The target is a lumazine-binding protein, or possibly one domain of it.

Target sequence: MRANIAEYKAVEAAAMKFVKSVAEGDSRYAKELFVDEAVLFGFLDGKLEHGSIEQFYHNVDTVGAGENFDARIDIVALEETVAVVRVLEEKWGGRIDFTDYLLLLKIDGEWKCVAKAYNQNSDTIQK

The binder is a 64-residue minibinder with two helices.

Starting sequence: NDPLLDPNATQDERNEAFESWMLAFIARMVEEDPDDSEREKAWARRLIAKIERLRAERAARRAQ

The predicted pose of the binder on its target:
Amino acid sequence: MRANIAEYKAVEAAAMKFVKSVAEGDSRYAKELFVDEAVLFGFLDGKLEHGSIEQFYHNVDTVGAGENFDARIDIVALEETVAVVRVLEEKWGGRIDFTDYLLLLKIDGEWKCVAKAYNQNSDTIQK
Amino acid sequence: NDPLLDPNATQDERNEAFESWMLAFIARMVEEDPDDSEREKAWARRLIAKIERLRAERAARRAQ
Repeated sequence: MRANIAEYKAVEAAAMKFVKSVAEGDSRYAKELFVDEAVLFGFLDGKLEHGSIEQFYHNVDTVGAGENFDARIDIVALEETVAVVRVLEEKWGGRIDFTDYLLLLKIDGEWKCVAKAYNQNSDTIQK
Repeated sequence: NDPLLDPNATQDERNEAFESWMLAFIARMVEEDPDDSEREKAWARRLIAKIERLRAERAARRAQ
């Protein structure tokens, strides 16, 4: 079965919950996207961060909203029950650029995220 | 041992490790640009205070 415009919109809407949580420094919206079992992986200054999505909620809530945050959502792959979304983020917490890859599954008619992998794009302090 | 890599680390331990990474990031920011704007200094102070509060709350919970 081919993906259609409605499914692209649904996946984008799901990814916007992640973006909103990062933009506002408030994990409430991301909790609607991620399943409880979701995992994350990525490197912070070369050190592997590995764990449950609870780590992401803490990180977002701790860092808080950042000045001049901007994001771009790109749907990299969309199939009947799986999607891959890339989120480019500038100024997470006001300072740090990230690229997040979200692996989504369609569970009971809703797009939910089961894994997040990320790349820290910059640790340059921005003024 | 790095709690962010330890599959047996508790969530409190992982949170503490991330908080320490953030404090180190702030320290590098100050060192690399000691003439930071008041906005940047205010951001750093707010984040340090928040981490200190989270750690105090965690310590209080453990004492119960």

The target's site includes a strand running from Lys47 to Ser52, a helix carrying His58, Thr62 and Val63, the hydrophobic residues Leu44, Trp92 and Ile96, and charged residues such as Asp45, Glu67, Arg95 and Asp123. All structures and binding outcomes here are computed, and none has been measured. Each mutant is made from the parent, meaning the best binder so far.

## Mutant 1: N15M and R39Q

Which is predicted to bind more tightly, the N15M/R39Q mutant or the parent?

Result: The parent. Its Asn15, in helix 1, rests on target His58, and its Arg39, in helix 2, forms a salt bridge with target Glu67. Glutamine lacks the charge for that bridge, but the mutant cannot be placed reliably, and neither substitution can be blamed alone.

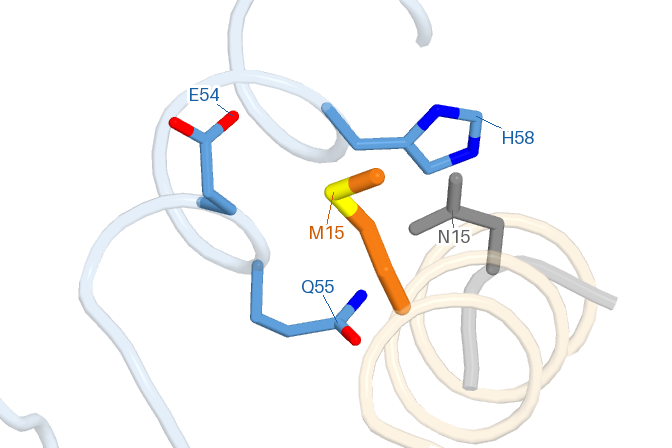
N15M overlaid on the parent's pose, with the old side chain gray, the new one orange, and target Glu54, Gln55 and His58 blue. In every panel, a dashed line is a polar contact in that particular model; the text counts only contacts that most of the models share.

## Mutant 2: W21A

How is W21A expected to change binding?

Result: It erodes predicted binding. In helix 1, the binder's Trp21 lies against target Leu44, Asp45 and Ile96 and hydrogen-bonds to Asp45. Alanine is probably too small to cover this patch, though the mutant's pose is uncertain.

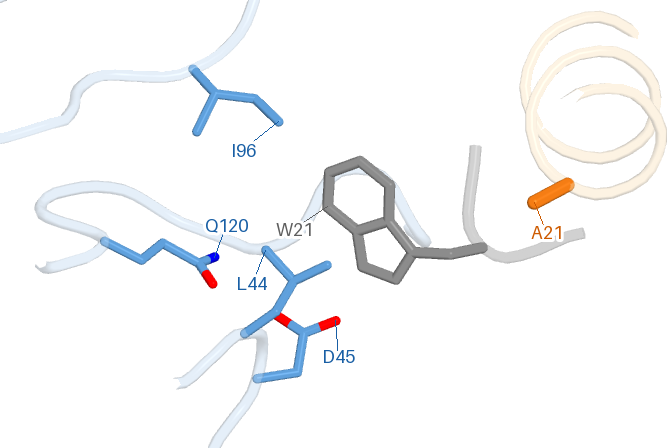
W21A beside target Leu44, Asp45, Ile96 and Gln120.

## Mutant 3: K50E

Is K50E predicted to be a gain-of-affinity substitution?

Result: No, computed affinity falls. The binder's Lys50, in helix 2, touches target Thr62 and hydrogen-bonds to the backbone of target Asp61. Glutamate cannot donate that bond and may be repelled by the aspartate, but no dependable model confirms this.

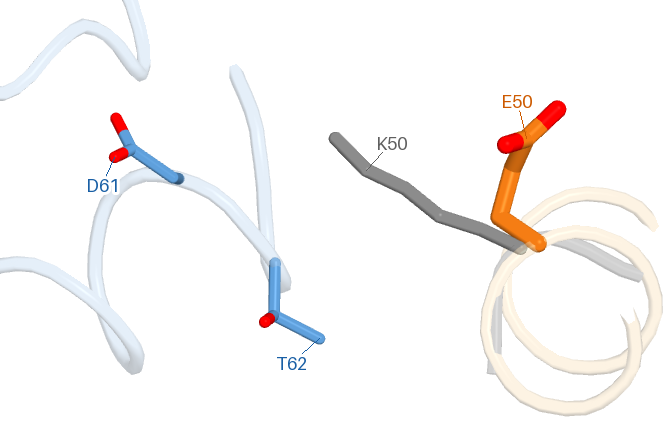
K50E overlaid on the parent's pose, near target Asp61 and Thr62.

## Mutant 4: L4M

Comparing the L4M mutant with the parent, which is modelled to bind more tightly?

Result: Neither; they look equivalent, so the parent stays. Leu4, in the binder's opening loop, contacts target Glu49. Methionine keeps that contact, reaches target Leu44 and forms a backbone hydrogen bond with target His50, yet these additions bring no clear benefit.

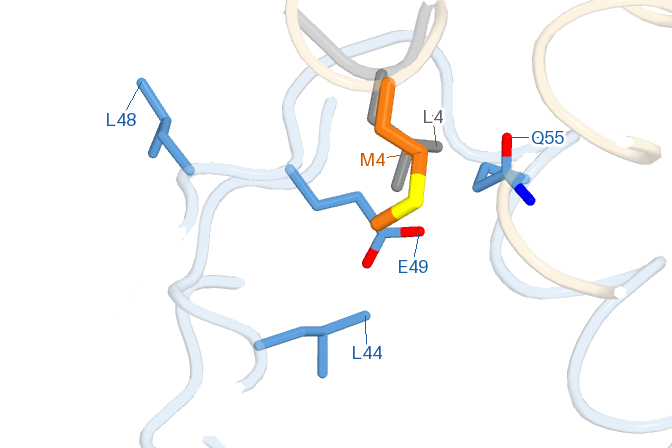
L4M beside target Leu44, Leu48, Glu49 and Gln55.

## Mutant 5: W21V

What does W21V do to predicted binding?

Result: It leaves it about as is, and the parent keeps Trp21. Valine still meets target Leu44 and Asp45, while giving up Ile96 and the hydrogen bond. Set against alanine, this suggests that a modest hydrophobic side chain covers enough of the patch.

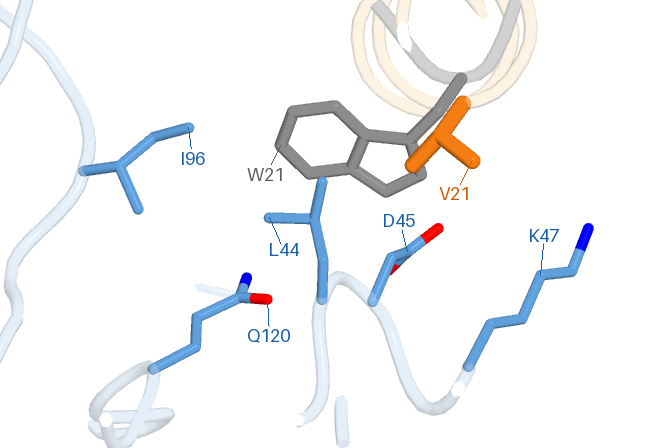
W21V beside target Leu44, Asp45, Lys47, Ile96 and Gln120.

## Mutant 6: N15M and E40I

Do N15M and E40I together raise predicted affinity?

Result: No, they reduce it. The parent's Glu40, in helix 2, lies against target Arg95 and Lys127 and pairs with the arginine's charge. Isoleucine cannot form that pair, and methionine again replaces the asparagine beside target His58. Either could matter, and the mutant's placement is unresolved.

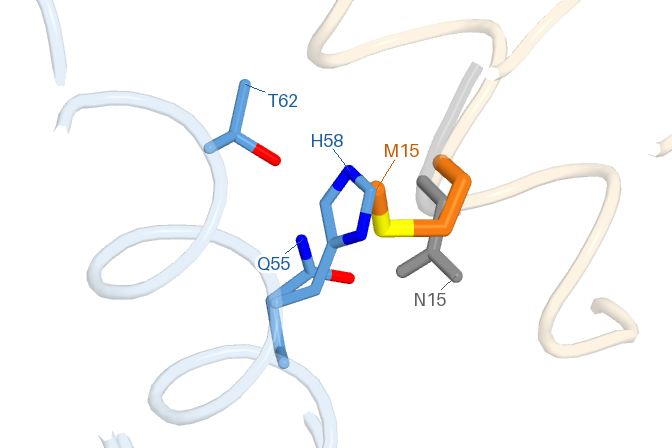
N15M overlaid on the parent's pose, near target Gln55, His58 and Thr62.

## Mutant 7: Q11E and E40D

Which is expected to hold the target more tightly, the Q11E/E40D mutant or the parent?

Result: The parent. Its Gln11, in helix 1, touches target Glu54 and hydrogen-bonds to target Gln55. A glutamate there may repel Glu54, while the binder's shorter Asp40 may struggle to reach target Arg95. The substitutions are not tested apart, and no trustworthy pose emerges.

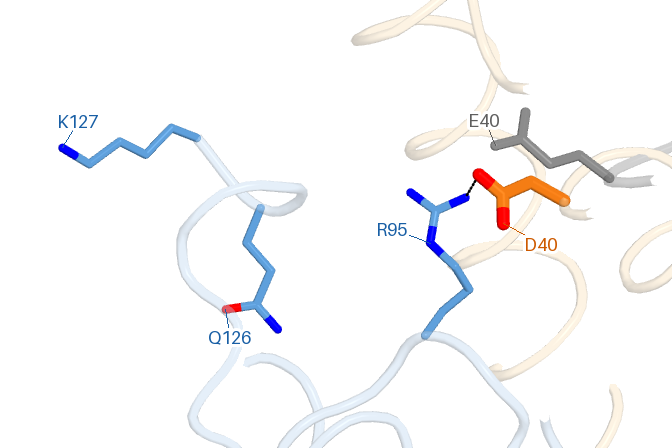
E40D beside target Arg95, Gln126 and Lys127.

## Mutant 8: E19Q

How does E19Q change modelled binding?

Result: It erodes it severely. The binder's Glu19, in helix 1, sits against target His58 and hydrogen-bonds to it. Glutamine is similar in size but neutral, so the carboxylate seems important, although the mutant gives no reliable structure to inspect.

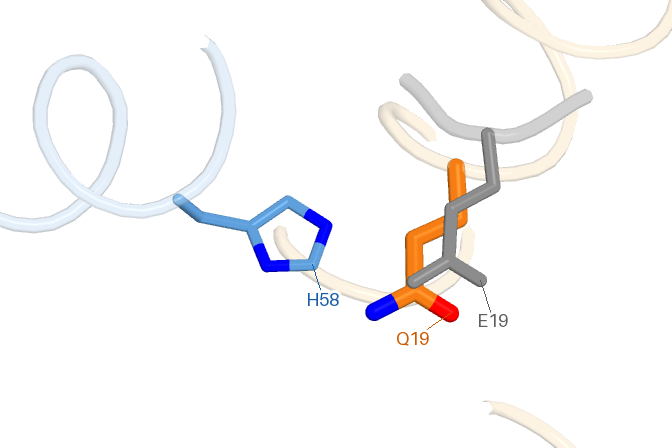
E19Q overlaid on the parent's pose, near target His58.

## Mutant 9: F25R

Is F25R expected to be a gain-of-affinity substitution?

Result: Yes, predicted affinity improves, and this mutant becomes the parent. In helix 1, the binder's Phe25 leans on target Arg95 and Ile96. Arginine keeps the Ile96 contact and adds salt bridges to target Asp45 and Asp123, so it probably suits this acidic patch better. Elsewhere, binder Asp33 gains a salt bridge to target Arg95, while binder Trp43 loses its hydrogen bond to the backbone of target Gly93.

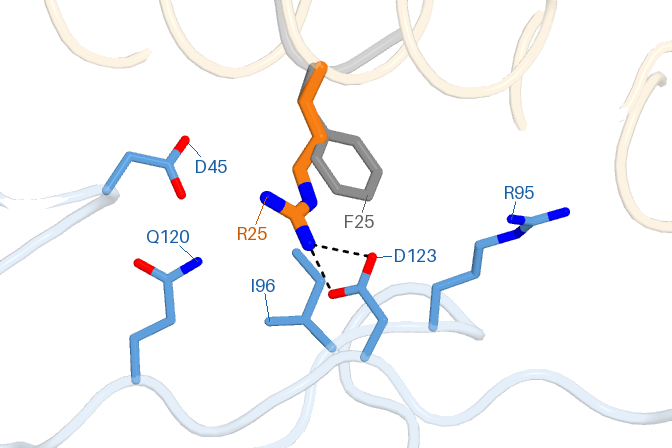
F25R beside target Asp45, Arg95, Ile96, Gln120 and Asp123.

## Mutant 10: L47V

Between the L47V mutant and the parent, which has the tighter computed binding?

Result: The mutant, so L47V is carried forward. This helix 2 position shifts its contact from target Thr62 to Val63, and binder Trp43 gains contacts with target Val63 and Gly94. The smaller hydrophobic side chain may let the helix settle more snugly.

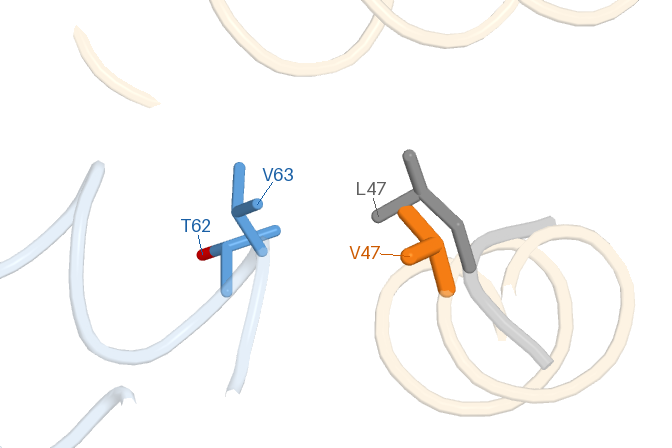
L47V beside target Thr62 and Val63.

## Mutant 11: E19M

How does E19M affect predicted binding?

Result: It weakens it greatly. Methionine offers bulk but is a poor replacement for the hydrogen bond between binder Glu19 and target His58. The pose is uncertain, but the similar drop with glutamine points to a need for the acidic group.

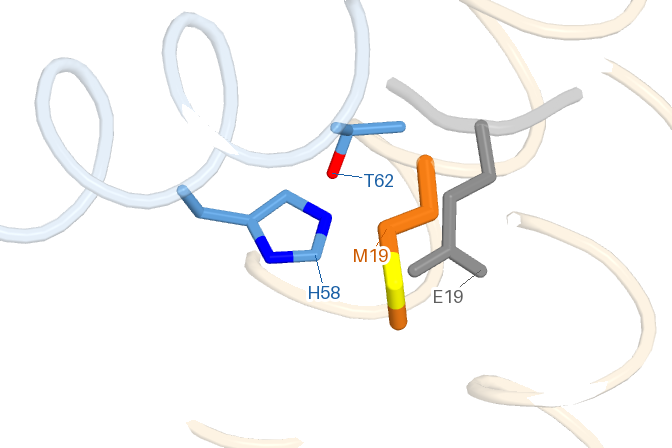
E19M overlaid on the parent's pose, near target His58 and Thr62.

## Mutant 12: W21K and R39A

Does combining W21K with R39A increase computed affinity?

Result: No, it lowers it. The binder's Lys21 forms a salt bridge with target Glu49 but abandons target Leu44, Asp45 and Ile96. Binder Ala39 still touches target Glu67, without the salt bridge, and binder Met29 loses contact with target Ile125. Uncovering the hydrophobic patch is a plausible cost, though this pair does not isolate it.

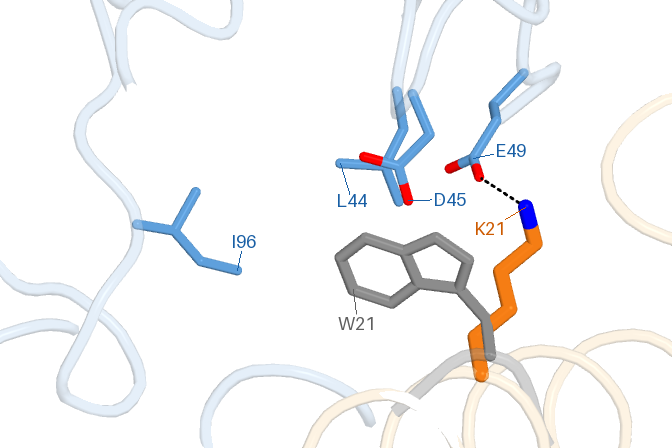
W21K beside target Leu44, Asp45, Glu49 and Ile96.

## Mutant 13: L4N and E40R

Which is predicted to bind more tightly, the L4N/E40R mutant or the parent?

Result: Neither; they come out about level, and the parent is retained. Where binder Leu4 only grazes the target, asparagine contacts target Glu49 and hydrogen-bonds through its backbone to target His50. Binder Arg40 touches target Glu67 and Arg95, but replaces the salt bridge to Arg95 with a nearby like charge. The effects may cancel, or both may be small.

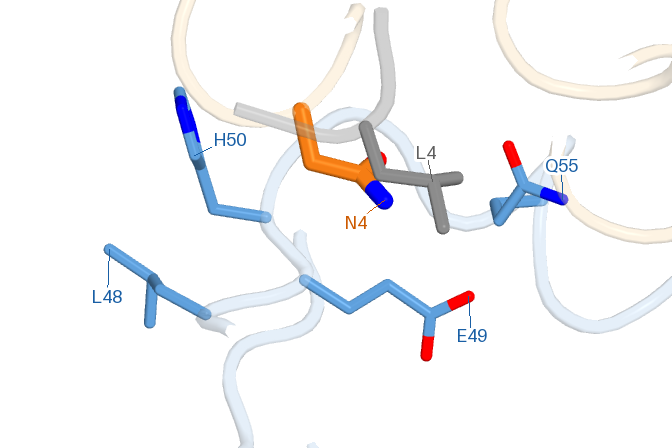
L4N beside target Leu48, Glu49, His50 and Gln55.

## Mutant 14: L5S and R39A

How do L5S and R39A together change expected binding?

Result: They boost it, and both enter the parent. In the binder's opening loop, serine trades leucine's packing against target Leu48 for a hydrogen bond to that residue's backbone, keeping the bond to target His50. Binder Ala39 touches target Glu67 but gives up the salt bridge, and binder Arg25 loses contact with target Ile125. A small polar residue may suit the strand's backbone, though the credit belongs to the pair.

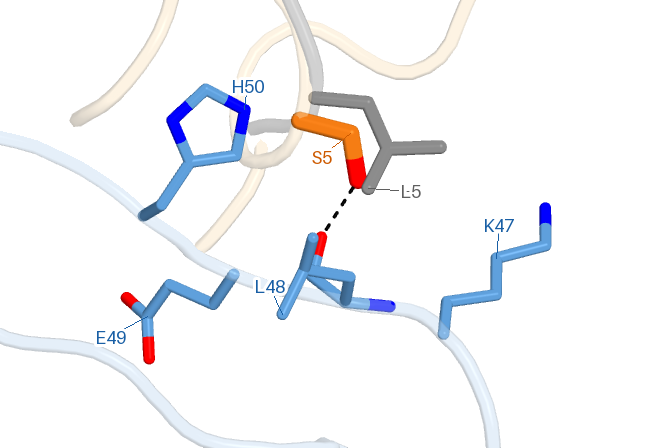
L5S beside target Lys47, Leu48, Glu49 and His50.

## Mutant 15: F18W

Does F18W bring a gain in predicted affinity?

Result: No, it brings a loss. The binder's Phe18, in helix 1, nestles against target Asn59, Val63 and Trp92. Tryptophan keeps these and adds target Thr62, while binder Leu4 loses contact with target Gln55. The larger ring may crowd the site.

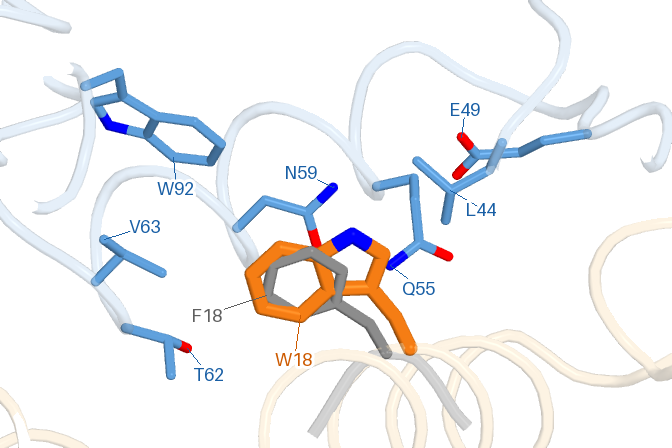
F18W beside target Leu44, Glu49, Gln55, Asn59, Thr62, Val63 and Trp92.

## Mutant 16: I51M

Comparing the I51M mutant with the parent, which is modelled as the tighter binder?

Result: The parent. At this helix 2 position, isoleucine and methionine both rest on target Thr62, so the contacts do not explain the difference.

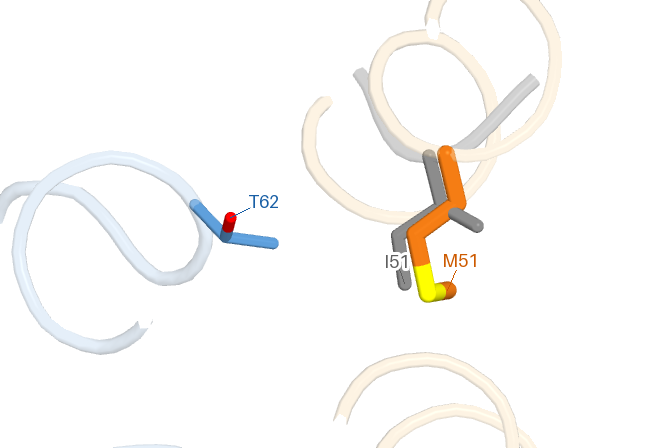
I51M beside target Thr62.

## Mutant 17: V47E

What is V47E expected to do to binding?

Result: It sharply erodes predicted binding. Glutamate still touches target Val63, and placing a charge against that nonpolar side chain is probably costly. Binder Arg25 loses its salt bridge to target Asp123, and binder Trp43 leaves Val63. New contacts from binder Phe18, Met22 and Lys50 to target Leu44, Val63 and Thr62, respectively, do not compensate.

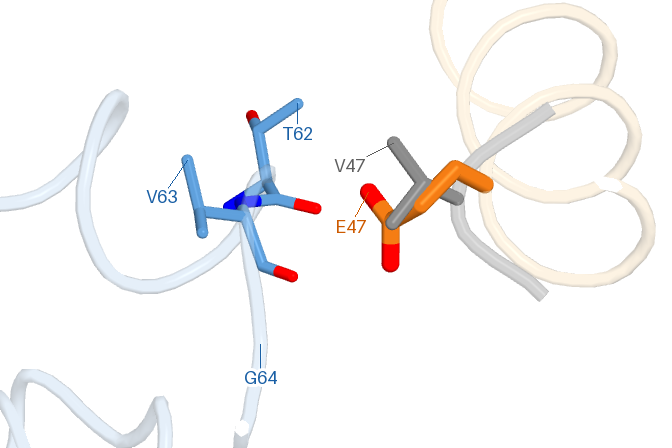
V47E beside target Thr62, Val63 and Gly64.

## The best design

The best design is mutant 14, which carries L5S, F25R, R39A and L47V. It is predicted to bind far better than the start, and its interface is modelled with confidence.

Final sequence: NDPLSDPNATQDERNEAFESWMLARIARMVEEDPDDSEAEKAWARRVIAKIERLRAERAARRAQ

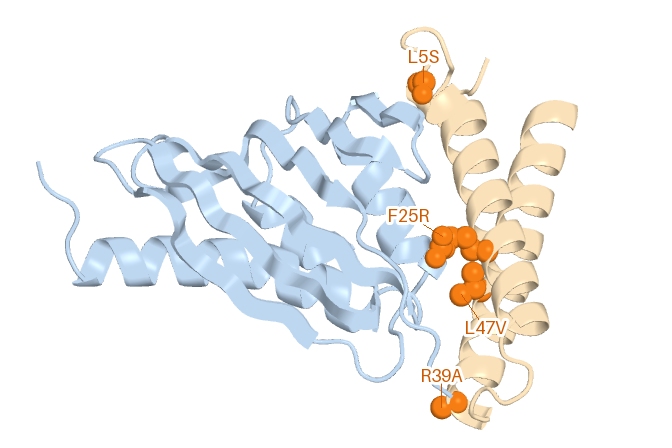
The final complex, with the target pale blue, the binder pale orange and side chains that differ from the start as orange spheres.

## What this target wants

On the binder's helix 1, the predictions favor Phe18 against target Val63 and Trp92, Glu19 at target His58, and Arg25 bridging target Asp45 and Asp123. Binder position 21 appears to need hydrophobic cover for target Leu44, which tryptophan or valine supplies.

On helix 2, they favor a compact, nonpolar Val47 against target Val63, with Lys50 and Ile51 beside target Thr62. Binder Ser5 and Ala39 are favored as a pair, while position 4 seems tolerant.

The modelled penalties are largest for replacing binder Glu19 with a neutral residue or putting glutamate at position 47. The predictions also argue against alanine at binder position 21, glutamate at 50, tryptophan at 18 and methionine at 51.